# Side-chain choices in a nanobody against a bacterial partition protein

The target is a bacterial partition protein, or possibly one domain of it.

Target sequence: MIAFESKAVINPTAFKEVLLVGGVESATIRVADKGLVLVLRIAGEDRILGQYRGGPRYFRSLDGAVSLLIQHGIYQLEADVKGWKPKTLTKKGGELLSGISIEP

Starting nanobody (VHH): EVQLVESGGGLVQPGGSLTLSCAASGFTFSLRIMAWYRQAPGKKRELVAGILGGGDTRYDDSVKGRFTISRDNAKNSVYLQMNSLRAEDTAVYYCARIEYGLRGGADIVWGQGTLVTVSS

Folding the sequences together gives this model.
Amino acid sequence: MIAFESKAVINPTAFKEVLLVGGVESATIRVADKGLVLVLRIAGEDRILGQYRGGPRYFRSLDGAVSLLIQHGIYQLEADVKGWKPKTLTKKGGELLSGISIEP
Amino acid sequence: EVQLVESGGGLVQPGGSLTLSCAASGFTFSLRIMAWYRQAPGKKRELVAGILGGGDTRYDDSVKGRFTISRDNAKNSVYLQMNSLRAEDTAVYYCARIEYGLRGGADIVWGQGTLVTVSS
């Protein structure tokens, strides 16, 4: 597990400004201790996409992270999912699929 | 082929208004980043305003409150409403589409530009 609190965080306002000048070199979805994070290569340095209130933005799913990238004009990305447990591999997901009730 | 065609430039007096239009073709317009840049003689091409795929807008401080970027996805068009024009707004204005790939960063497609002259 990588300690993402020690890496440079880019706030959402700065991220949008960088996007508008063509400054994002690559995007990678990575697993962190609280969920998935977006790592952006900007001016040769890795930055973690942050929140308006500060700190890294965490995503609960790959779909959520990818949706943000698509909305920001990023259609190719890498994902490093070592340590990620997707819904279909979790105990709660398995229990819901075991024939009790269909999840809502 | 990807094309961006600007229109609406011209000569206008200080304090006047102009609306620039950019018609896009050759790509899926919705969700794309669209932007207006301008280049005055002897200066670098600089961002004026941008609109992200989700609709969020950003403006250079020198035009904030005077210019408005908007898009019409049904018409594959992006607009720049310019009010309270000043002599320093004189420039060639370029429409741009910005898209990000896996390697090599952004793919920026430029229009041919439309001249705006603000003069007494």
């Amino acid at each position: 597990m990588i300690a993402f609190e020690s890496k440079a965080v880019i706030n959402p306002t700065a991220f949008k400004e960088v996007l508008l000048v063509g400054g994002v070199e690559s995007a990678t979805i990575r697993v962190a201790d609280k969920g998935l994070v977006l790592v952006l290569r900007i001016a040769g340095e890795d930055r973690i996409l942050g929140q308006y209130r500060g700190g890294p933005r965490y995503f609960r799913s790959l779909d959520g992270a990818v949706s943000l990238l698509i909305q920001h004009g990023i259609y190719q990305l890498e994902a490093d999912v070592k340590g990620w447990k997707p819904k279909t591999l979790t105990k709660k997901g398995g229990e819901l699929l075991s024939g009790i009730s269909i999840e809502p | 082929e990807v094309q961006l065609v600007e229109s609406g430039g011209g000569l206008v007096q200080p304090g006047g208004s102009l609306t620039l239009s950019c018609a896009a073709s050759g790509f899926t317009f919705s969700l794309r980043i669209m932007a207006w840049y301008r280049q005055a003689p002897g200066k670098k091409r600089e961002l004026v305003a941008g609109i992200l795929g989700g609709g969020d807008t950003r403006y250079d401080d020198s035009v904030k409150g005077r210019f408005t970027i908007s898009r019409d996805n049904a018409k594959n068009s992006v607009y720049l409403q310019m009010n309270s024009l000043r002599a320093e707004d004189t420039a060639v204005y370029y429409c741009a589409r910005i898209e990000y790939g896996l390697r090599g960063g952004a793919d920026i497609v430029w229009g041919q530009g439309t001249l705006v002259t603000v003069s007494s």

The site centres on a target helix carrying Lys16, Glu17, Leu19 and Leu20, and on the loop that leads from it to Glu25. A second stretch of the target, from Ile70 to Glu78, supplies a helix end, a loop and a strand residue. Numbering is sequential along each chain and follows no antibody scheme.

Every structure here is computed, and every statement about binding is inferred from those models, with nothing measured.

## p.Leu52Phe

The p.Leu52Phe mutant is predicted to bind far more tightly than the start and becomes the best design so far. In CDR2, Leu52 rests against target Lys16 and Leu20. Phenylalanine keeps both and also reaches Leu19 and His72. The larger ring probably fills the space between the two target segments better, outweighing contacts lost at binder Gly54 and Leu102.

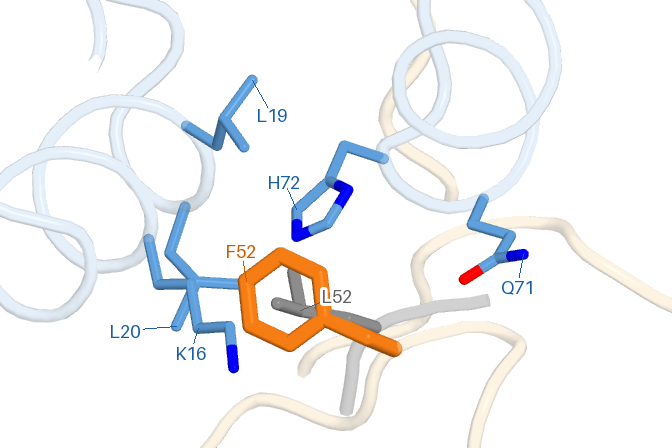
The p.Leu52Phe edit, with the old side chain gray, the new one orange, and target Lys16, Leu19, Leu20, Gln71 and His72 blue. Dashes in these pictures mark polar contacts in a single prediction; the text follows the consensus of the predictions, so the two can differ.

## p.Ile98Trp

With p.Ile98Trp, the nanobody ranks far worse than the best design so far. Ile98 in CDR3 lies against target Leu20, whereas the mutant cannot be placed reliably on the target. A bulky indole may not fit so close to the helix. Isoleucine stays.

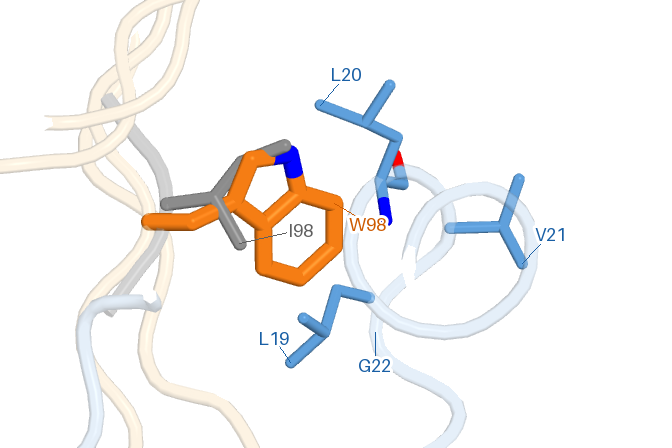
The p.Ile98Trp edit beside target Leu19, Leu20, Val21 and Gly22.

## p.Leu31Glu + p.Ile33Pro

The CDR1 pair p.Leu31Glu + p.Ile33Pro is predicted to bind more weakly and is dropped. Binder Leu31 makes a backbone hydrogen bond to target Tyr75, which Glu31 only grazes. Pro33 preserves isoleucine's packing against target His72 and Gly73. The lost bond or proline's constraint on the backbone could be responsible.

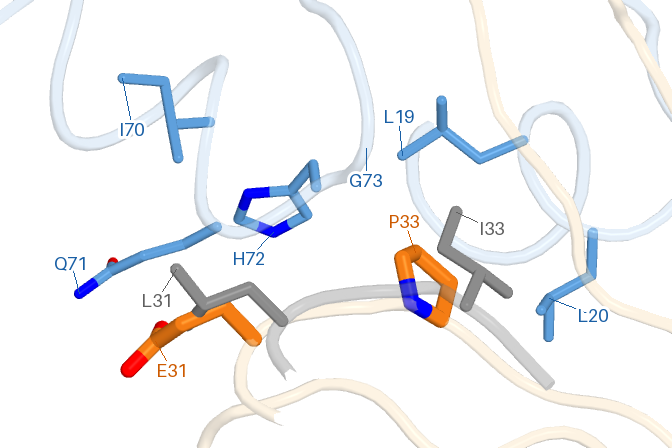
The p.Leu31Glu + p.Ile33Pro edits near target Ile70, Gln71, His72 and Gly73.

## p.Ile33Tyr + p.Ile98Leu

Combining p.Ile33Tyr + p.Ile98Leu gives a mutant that ranks far worse, so both isoleucines remain. Binder Ile33 normally meets target His72 and Gly73, and Ile98 meets target Leu20. The mutant has no dependable bound model. A poor steric fit is plausible, but it could arise at either position.

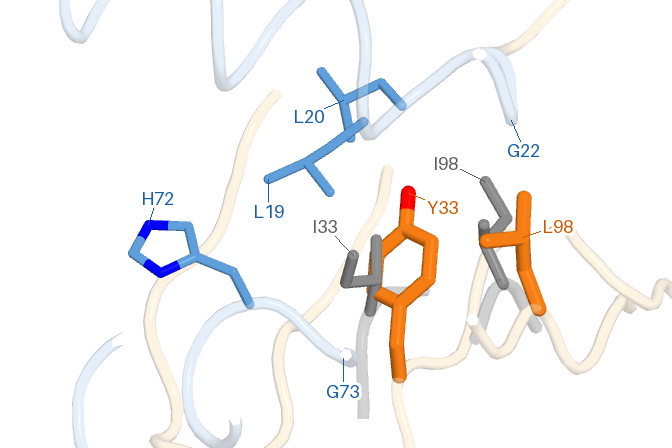
The p.Ile33Tyr + p.Ile98Leu edits with target Leu19, Leu20, Gly22, His72 and Gly73.

## p.Glu99Trp + p.Gly101Arg

The CDR3 mutant p.Glu99Trp + p.Gly101Arg is predicted to bind far worse and is set aside. Trp99 keeps glutamate's contact with target Tyr75 and adds Gln76, while binder position 101 stays at the fringe. Despite further gains elsewhere, binder Tyr100 loses its backbone hydrogen bond with target Tyr75. Changing both neighbours of Tyr100 may disturb how the loop sits.

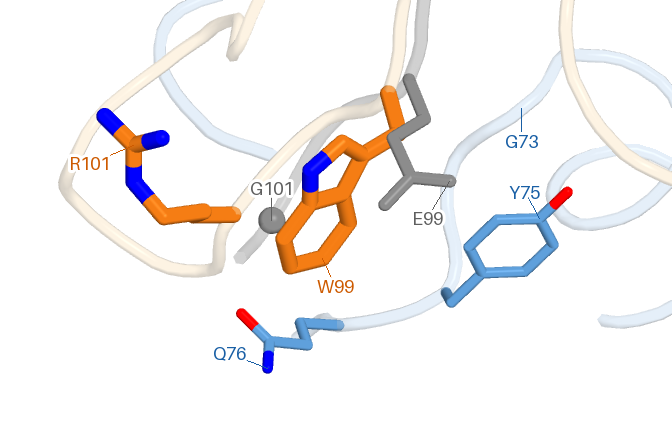
The p.Glu99Trp + p.Gly101Arg edits beside target Gly73, Tyr75 and Gln76.

## p.Arg32Phe

On its own, p.Arg32Phe ranks worse, and arginine is retained. Arg32 in CDR1 both hydrogen-bonds to target Tyr75 and leans against it. The phenyl ring cannot form that bond and hardly reaches the tyrosine, so no aromatic stacking appears to make up the loss.

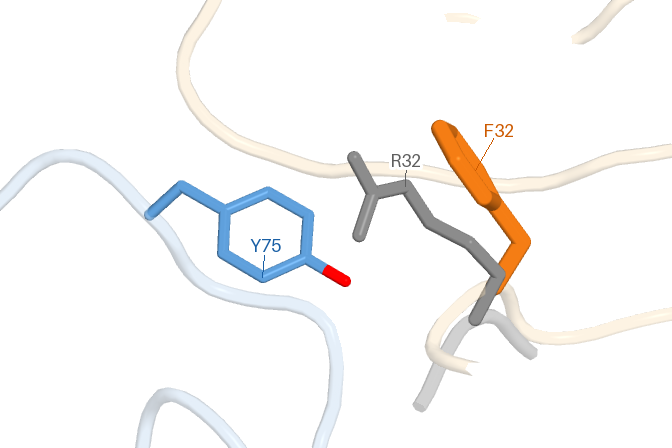
The p.Arg32Phe edit next to target Tyr75.

## p.Phe52Arg

The p.Phe52Arg mutant is predicted to bind far more weakly. Binder Phe52 sits among target Lys16, Leu19, Leu20 and His72, and with arginine there no convincing complex emerges. A positive charge probably suits neither the two leucines nor the nearby lysine. Phenylalanine stays.

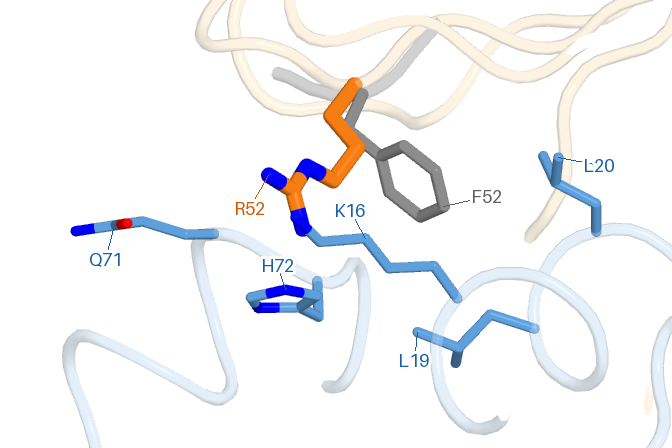
The p.Phe52Arg mutant laid onto the earlier design's pose, with target Lys16, Leu19, Leu20 and His72.

## p.Phe52Glu + p.Gly105Met

The pair p.Phe52Glu + p.Gly105Met ranks far worse and is discarded. It replaces both the CDR2 ring and a CDR3 glycine whose backbone bonds with target Glu25, leaving the binding mode uncertain. As with arginine, a charge at binder position 52 would be costly to bury against leucines, though methionine may contribute too.

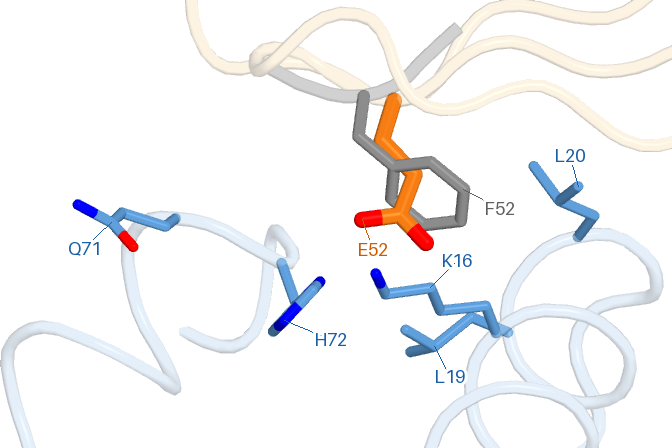
The p.Phe52Glu edit among target Lys16, Leu19, Leu20, Gln71 and His72.

## p.Arg58Asp

Reversing a CDR2 charge with p.Arg58Asp leaves the ranking about the same, and the edit is not kept. Arg58 lies along target Lys16 and Leu20, close to the lysine's like charge. Asp58 still touches Leu20 but approaches target Glu17, apparently exchanging one repulsion for another.

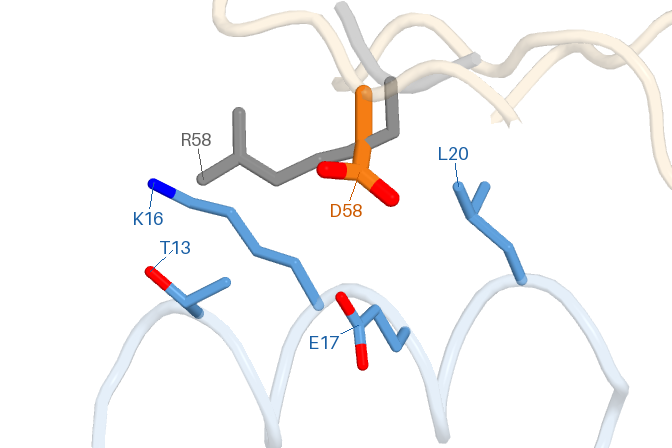
The p.Arg58Asp edit facing target Thr13, Lys16, Glu17 and Leu20.

## p.Gly53Pro + p.Gly101Arg

With p.Gly53Pro + p.Gly101Arg, the nanobody is predicted to bind far better, and both edits enter the best design so far. In CDR2, Gly53 merely brushes target Gln71, whereas Pro53 nestles against His72 and Gly73. Binder Gly54 regains a backbone bond with target Gln71, although binder Arg32 and Glu99 let go of Tyr75.

Arg101, like the glycine it replaces, scarcely meets target Gln76. Proline is therefore the likelier contributor, perhaps by adding surface and stiffening the loop, but it is not tested alone.

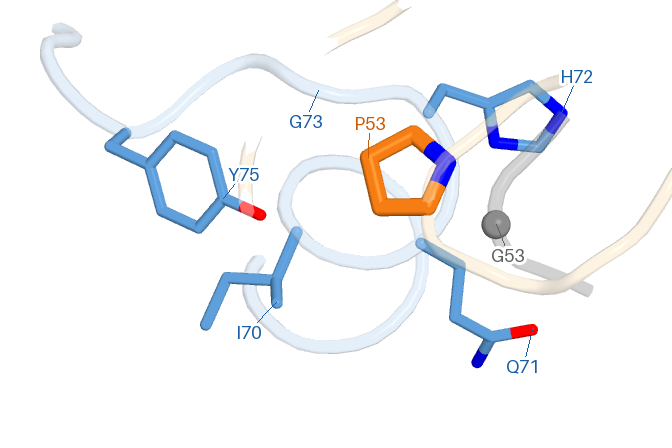
The p.Gly53Pro edit beside target Gln71, His72, Gly73 and Tyr75.

## p.Arg58Tyr + p.Gly105Arg

The p.Arg58Tyr + p.Gly105Arg mutant ranks better and becomes the best design so far. Binder Arg58, which by now forms a salt bridge with target Glu17, gives way to a ring that spans Thr13, Lys16, Glu17 and Leu20 and hydrogen-bonds to Glu17. Nearby, binder Asp56 and Thr57 gain hydrogen bonds to target His72 and Lys16, respectively.

In CDR3, Arg105 trades glycine's backbone bond with target Glu25 for a bond to the Val21 backbone and contact with Gly22. Broader coverage of the helix may explain the gain, but either edit could contribute.

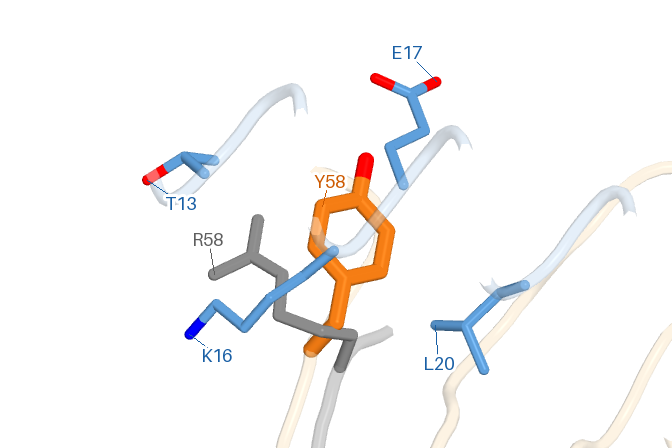
The p.Arg58Tyr edit along target Thr13, Lys16, Glu17 and Leu20.

## p.Met34Ile + p.Arg103Tyr

Predicted binding is about the same with p.Met34Ile + p.Arg103Tyr, and neither edit is adopted. Binder position 34 only skims target Leu20 with either side chain. In CDR3, Tyr103 replaces a salt bridge to target Glu78 with a hydrogen bond and packing against Ser26 and Glu78, possibly an even trade.

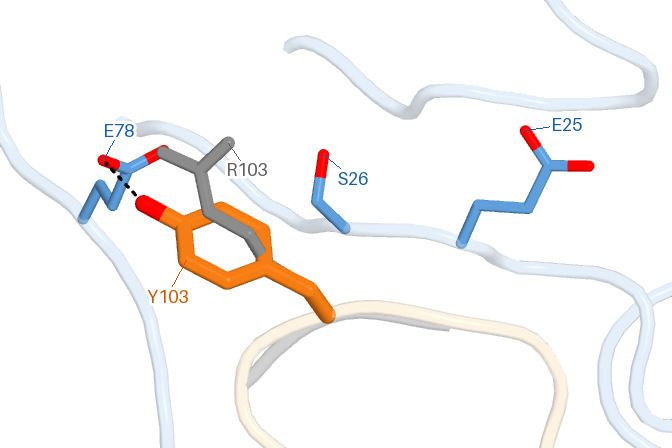
The p.Arg103Tyr edit near target Glu25, Ser26 and Glu78.

## p.Ile108Asn

The single edit p.Ile108Asn is predicted to bind more weakly and is left behind. Ile108 in CDR3 makes only glancing contact with target Val21 and Gly22, and asparagine makes none that persists. Meanwhile, binder Tyr100 loses its bonds to the target Val18 and Leu19 backbone and its packing against Leu19. The isoleucine may help hold the loop in shape.

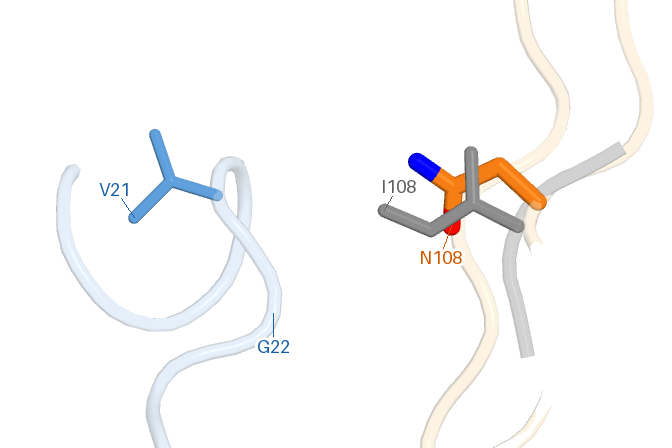
The p.Ile108Asn edit with target Val21 and Gly22.

## p.Tyr58His

The p.Tyr58His mutant ranks about level with the best design so far, which keeps tyrosine. Histidine still covers target Lys16, Glu17 and Leu20 but gives up Thr13 and the hydrogen bond to Glu17. Those extras seem dispensable, as does the bond from binder Asp56 to target His72, which also goes.

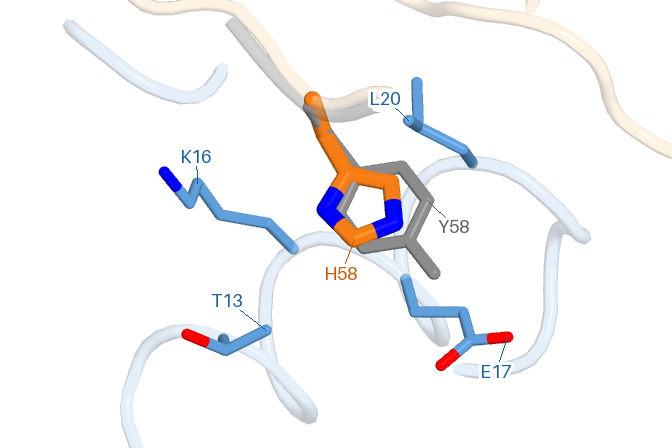
The p.Tyr58His edit against target Thr13, Lys16, Glu17 and Leu20.

## p.Gly50Asp + p.Arg103Tyr

The p.Gly50Asp + p.Arg103Tyr mutant is predicted to bind far worse and is rejected. Beforehand, Gly50 in CDR2 lies just within reach of target Leu20, and binder Arg103 pairs with target Glu78. Afterwards, no trustworthy pose remains. Since Tyr103 is tolerated alongside Ile34, suspicion falls on Asp50, which would bring bulk and charge close to a hydrophobic residue.

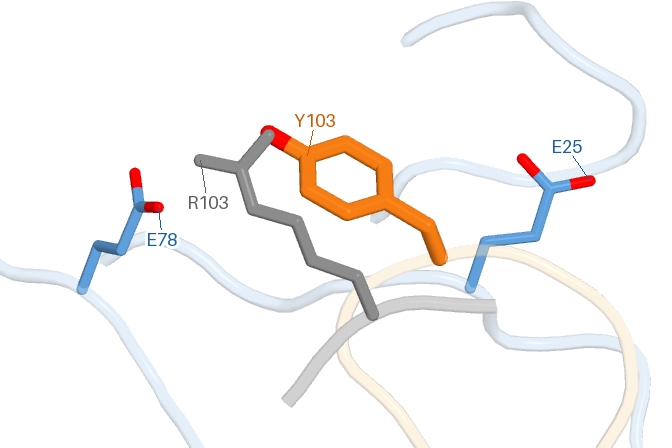
The p.Arg103Tyr edit beside target Glu25 and Glu78.

## p.Tyr58Lys + p.Gly104Phe

Together, p.Tyr58Lys + p.Gly104Phe rank worse and are not carried forward. Binder Lys58 forms a salt bridge with target Glu17 and keeps Leu20, but no longer covers Thr13 or Lys16. In CDR3, Phe104 loses glycine's backbone bond with target Glu25. Because binder position 58 accepts varied side chains, the glycine may be the greater loss, though the pair cannot settle this.

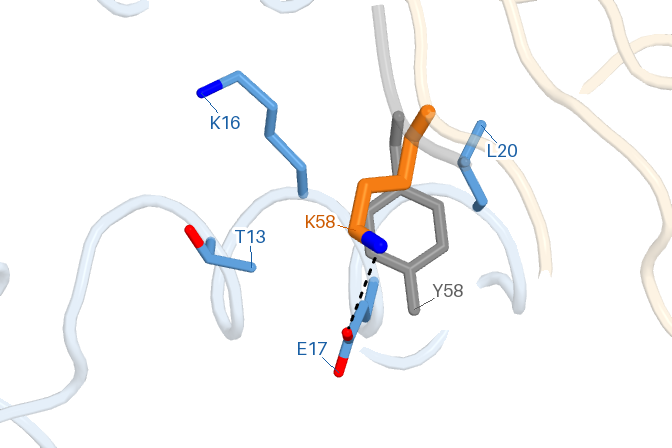
The p.Tyr58Lys edit near target Thr13, Lys16, Glu17 and Leu20.

## p.Arg105Tyr

With p.Arg105Tyr, the nanobody is predicted to bind about as well, and arginine stays. Tyrosine leaves target Val21 and Gly22 to lie against Glu25 and hydrogen-bond to it. This CDR3 position seems able to use either neighbouring surface.

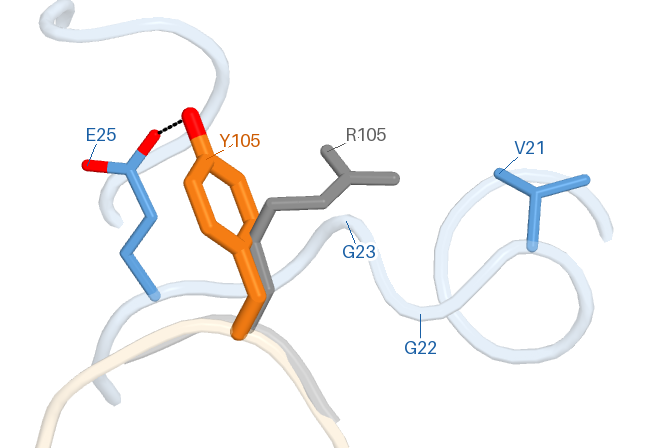
The p.Arg105Tyr edit with target Val21, Gly22, Gly23 and Glu25.

## p.Arg101Leu

The ranking is essentially unchanged by p.Arg101Leu, which is not retained. Neither side chain does more than graze target Gln76. Indifference to charge here supports the inference that binder Pro53 drives the gain seen when it arrives with Arg101.

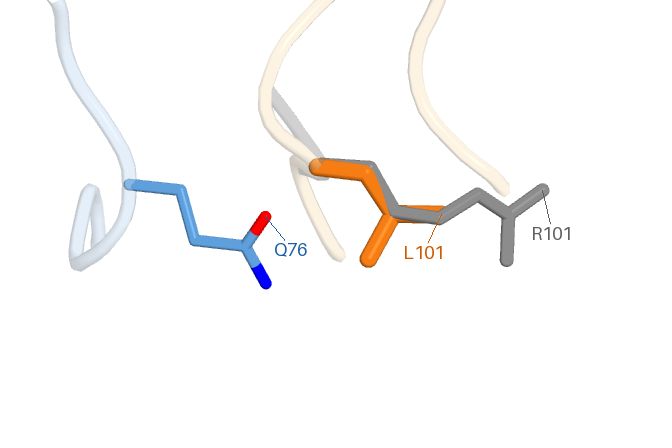
The p.Arg101Leu edit next to target Gln76.

## p.Arg105Lys

The p.Arg105Lys mutant ranks about the same, leaving the best design so far unchanged. Lysine keeps the charge but loses arginine's hold on target Val21 and Gly22 and finds no stable partner. Those side-chain contacts therefore appear to add little.

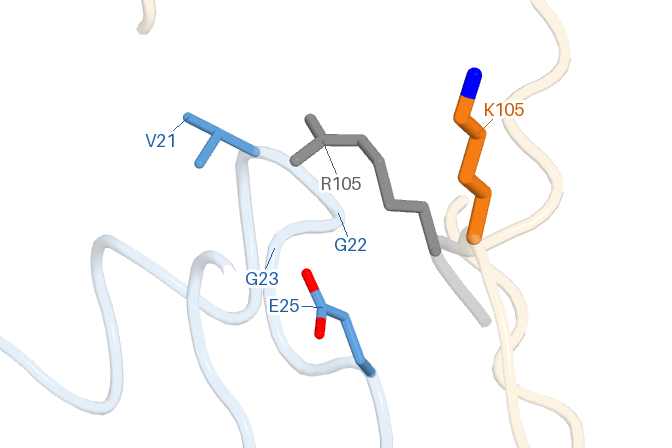
The p.Arg105Lys edit near target Val21, Gly22, Gly23 and Glu25.

## The resulting design and what the target wants

The best design overall carries p.Leu52Phe + p.Gly53Pro + p.Arg58Tyr + p.Gly101Arg + p.Gly105Arg. It is predicted to bind far more tightly than the start, and its interface is modelled with confidence.

Final sequence: EVQLVESGGGLVQPGGSLTLSCAASGFTFSLRIMAWYRQAPGKKRELVAGIFPGGDTYYDDSVKGRFTISRDNAKNSVYLQMNSLRAEDTAVYYCARIEYRLRGRADIVWGQGTLVTVSS

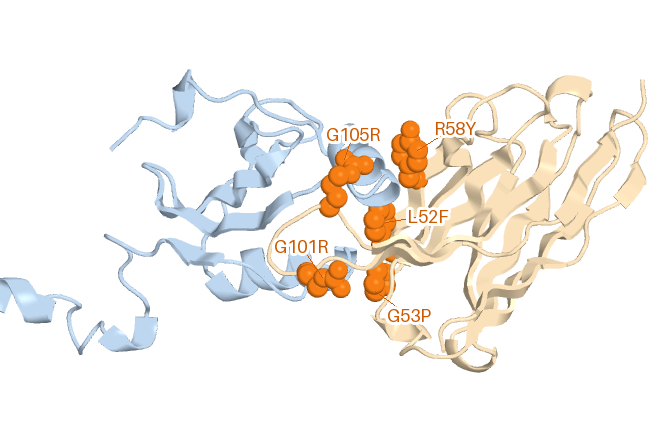
The whole final complex, with the target pale blue, the binder pale orange and side chains that differ from the start as orange spheres.

The predictions favor a close hydrophobic fit around target Leu19, Leu20 and His72. The clearest evidence is for phenylalanine at binder position 52, probably helped by proline at 53, with isoleucines kept at 33 and 98. In CDR3, Tyr100 hydrogen-bonds to the target backbone where the helix turns into a loop, apparently supported by hydrophobic Ile108, while binder Gly104 pairs with the backbone of target Glu25.

The edges allow more freedom. Tyrosine and histidine serve about equally at binder position 58, and positions 101, 105 and probably 103 accept charged or uncharged side chains.

The predictions argue against charge at binder position 52 and probably 50, tryptophan at 98, phenylalanine at 32 and asparagine at 108. They also suggest caution with a bulky residue at 99, where added contacts come with a much worse ranking in a paired edit.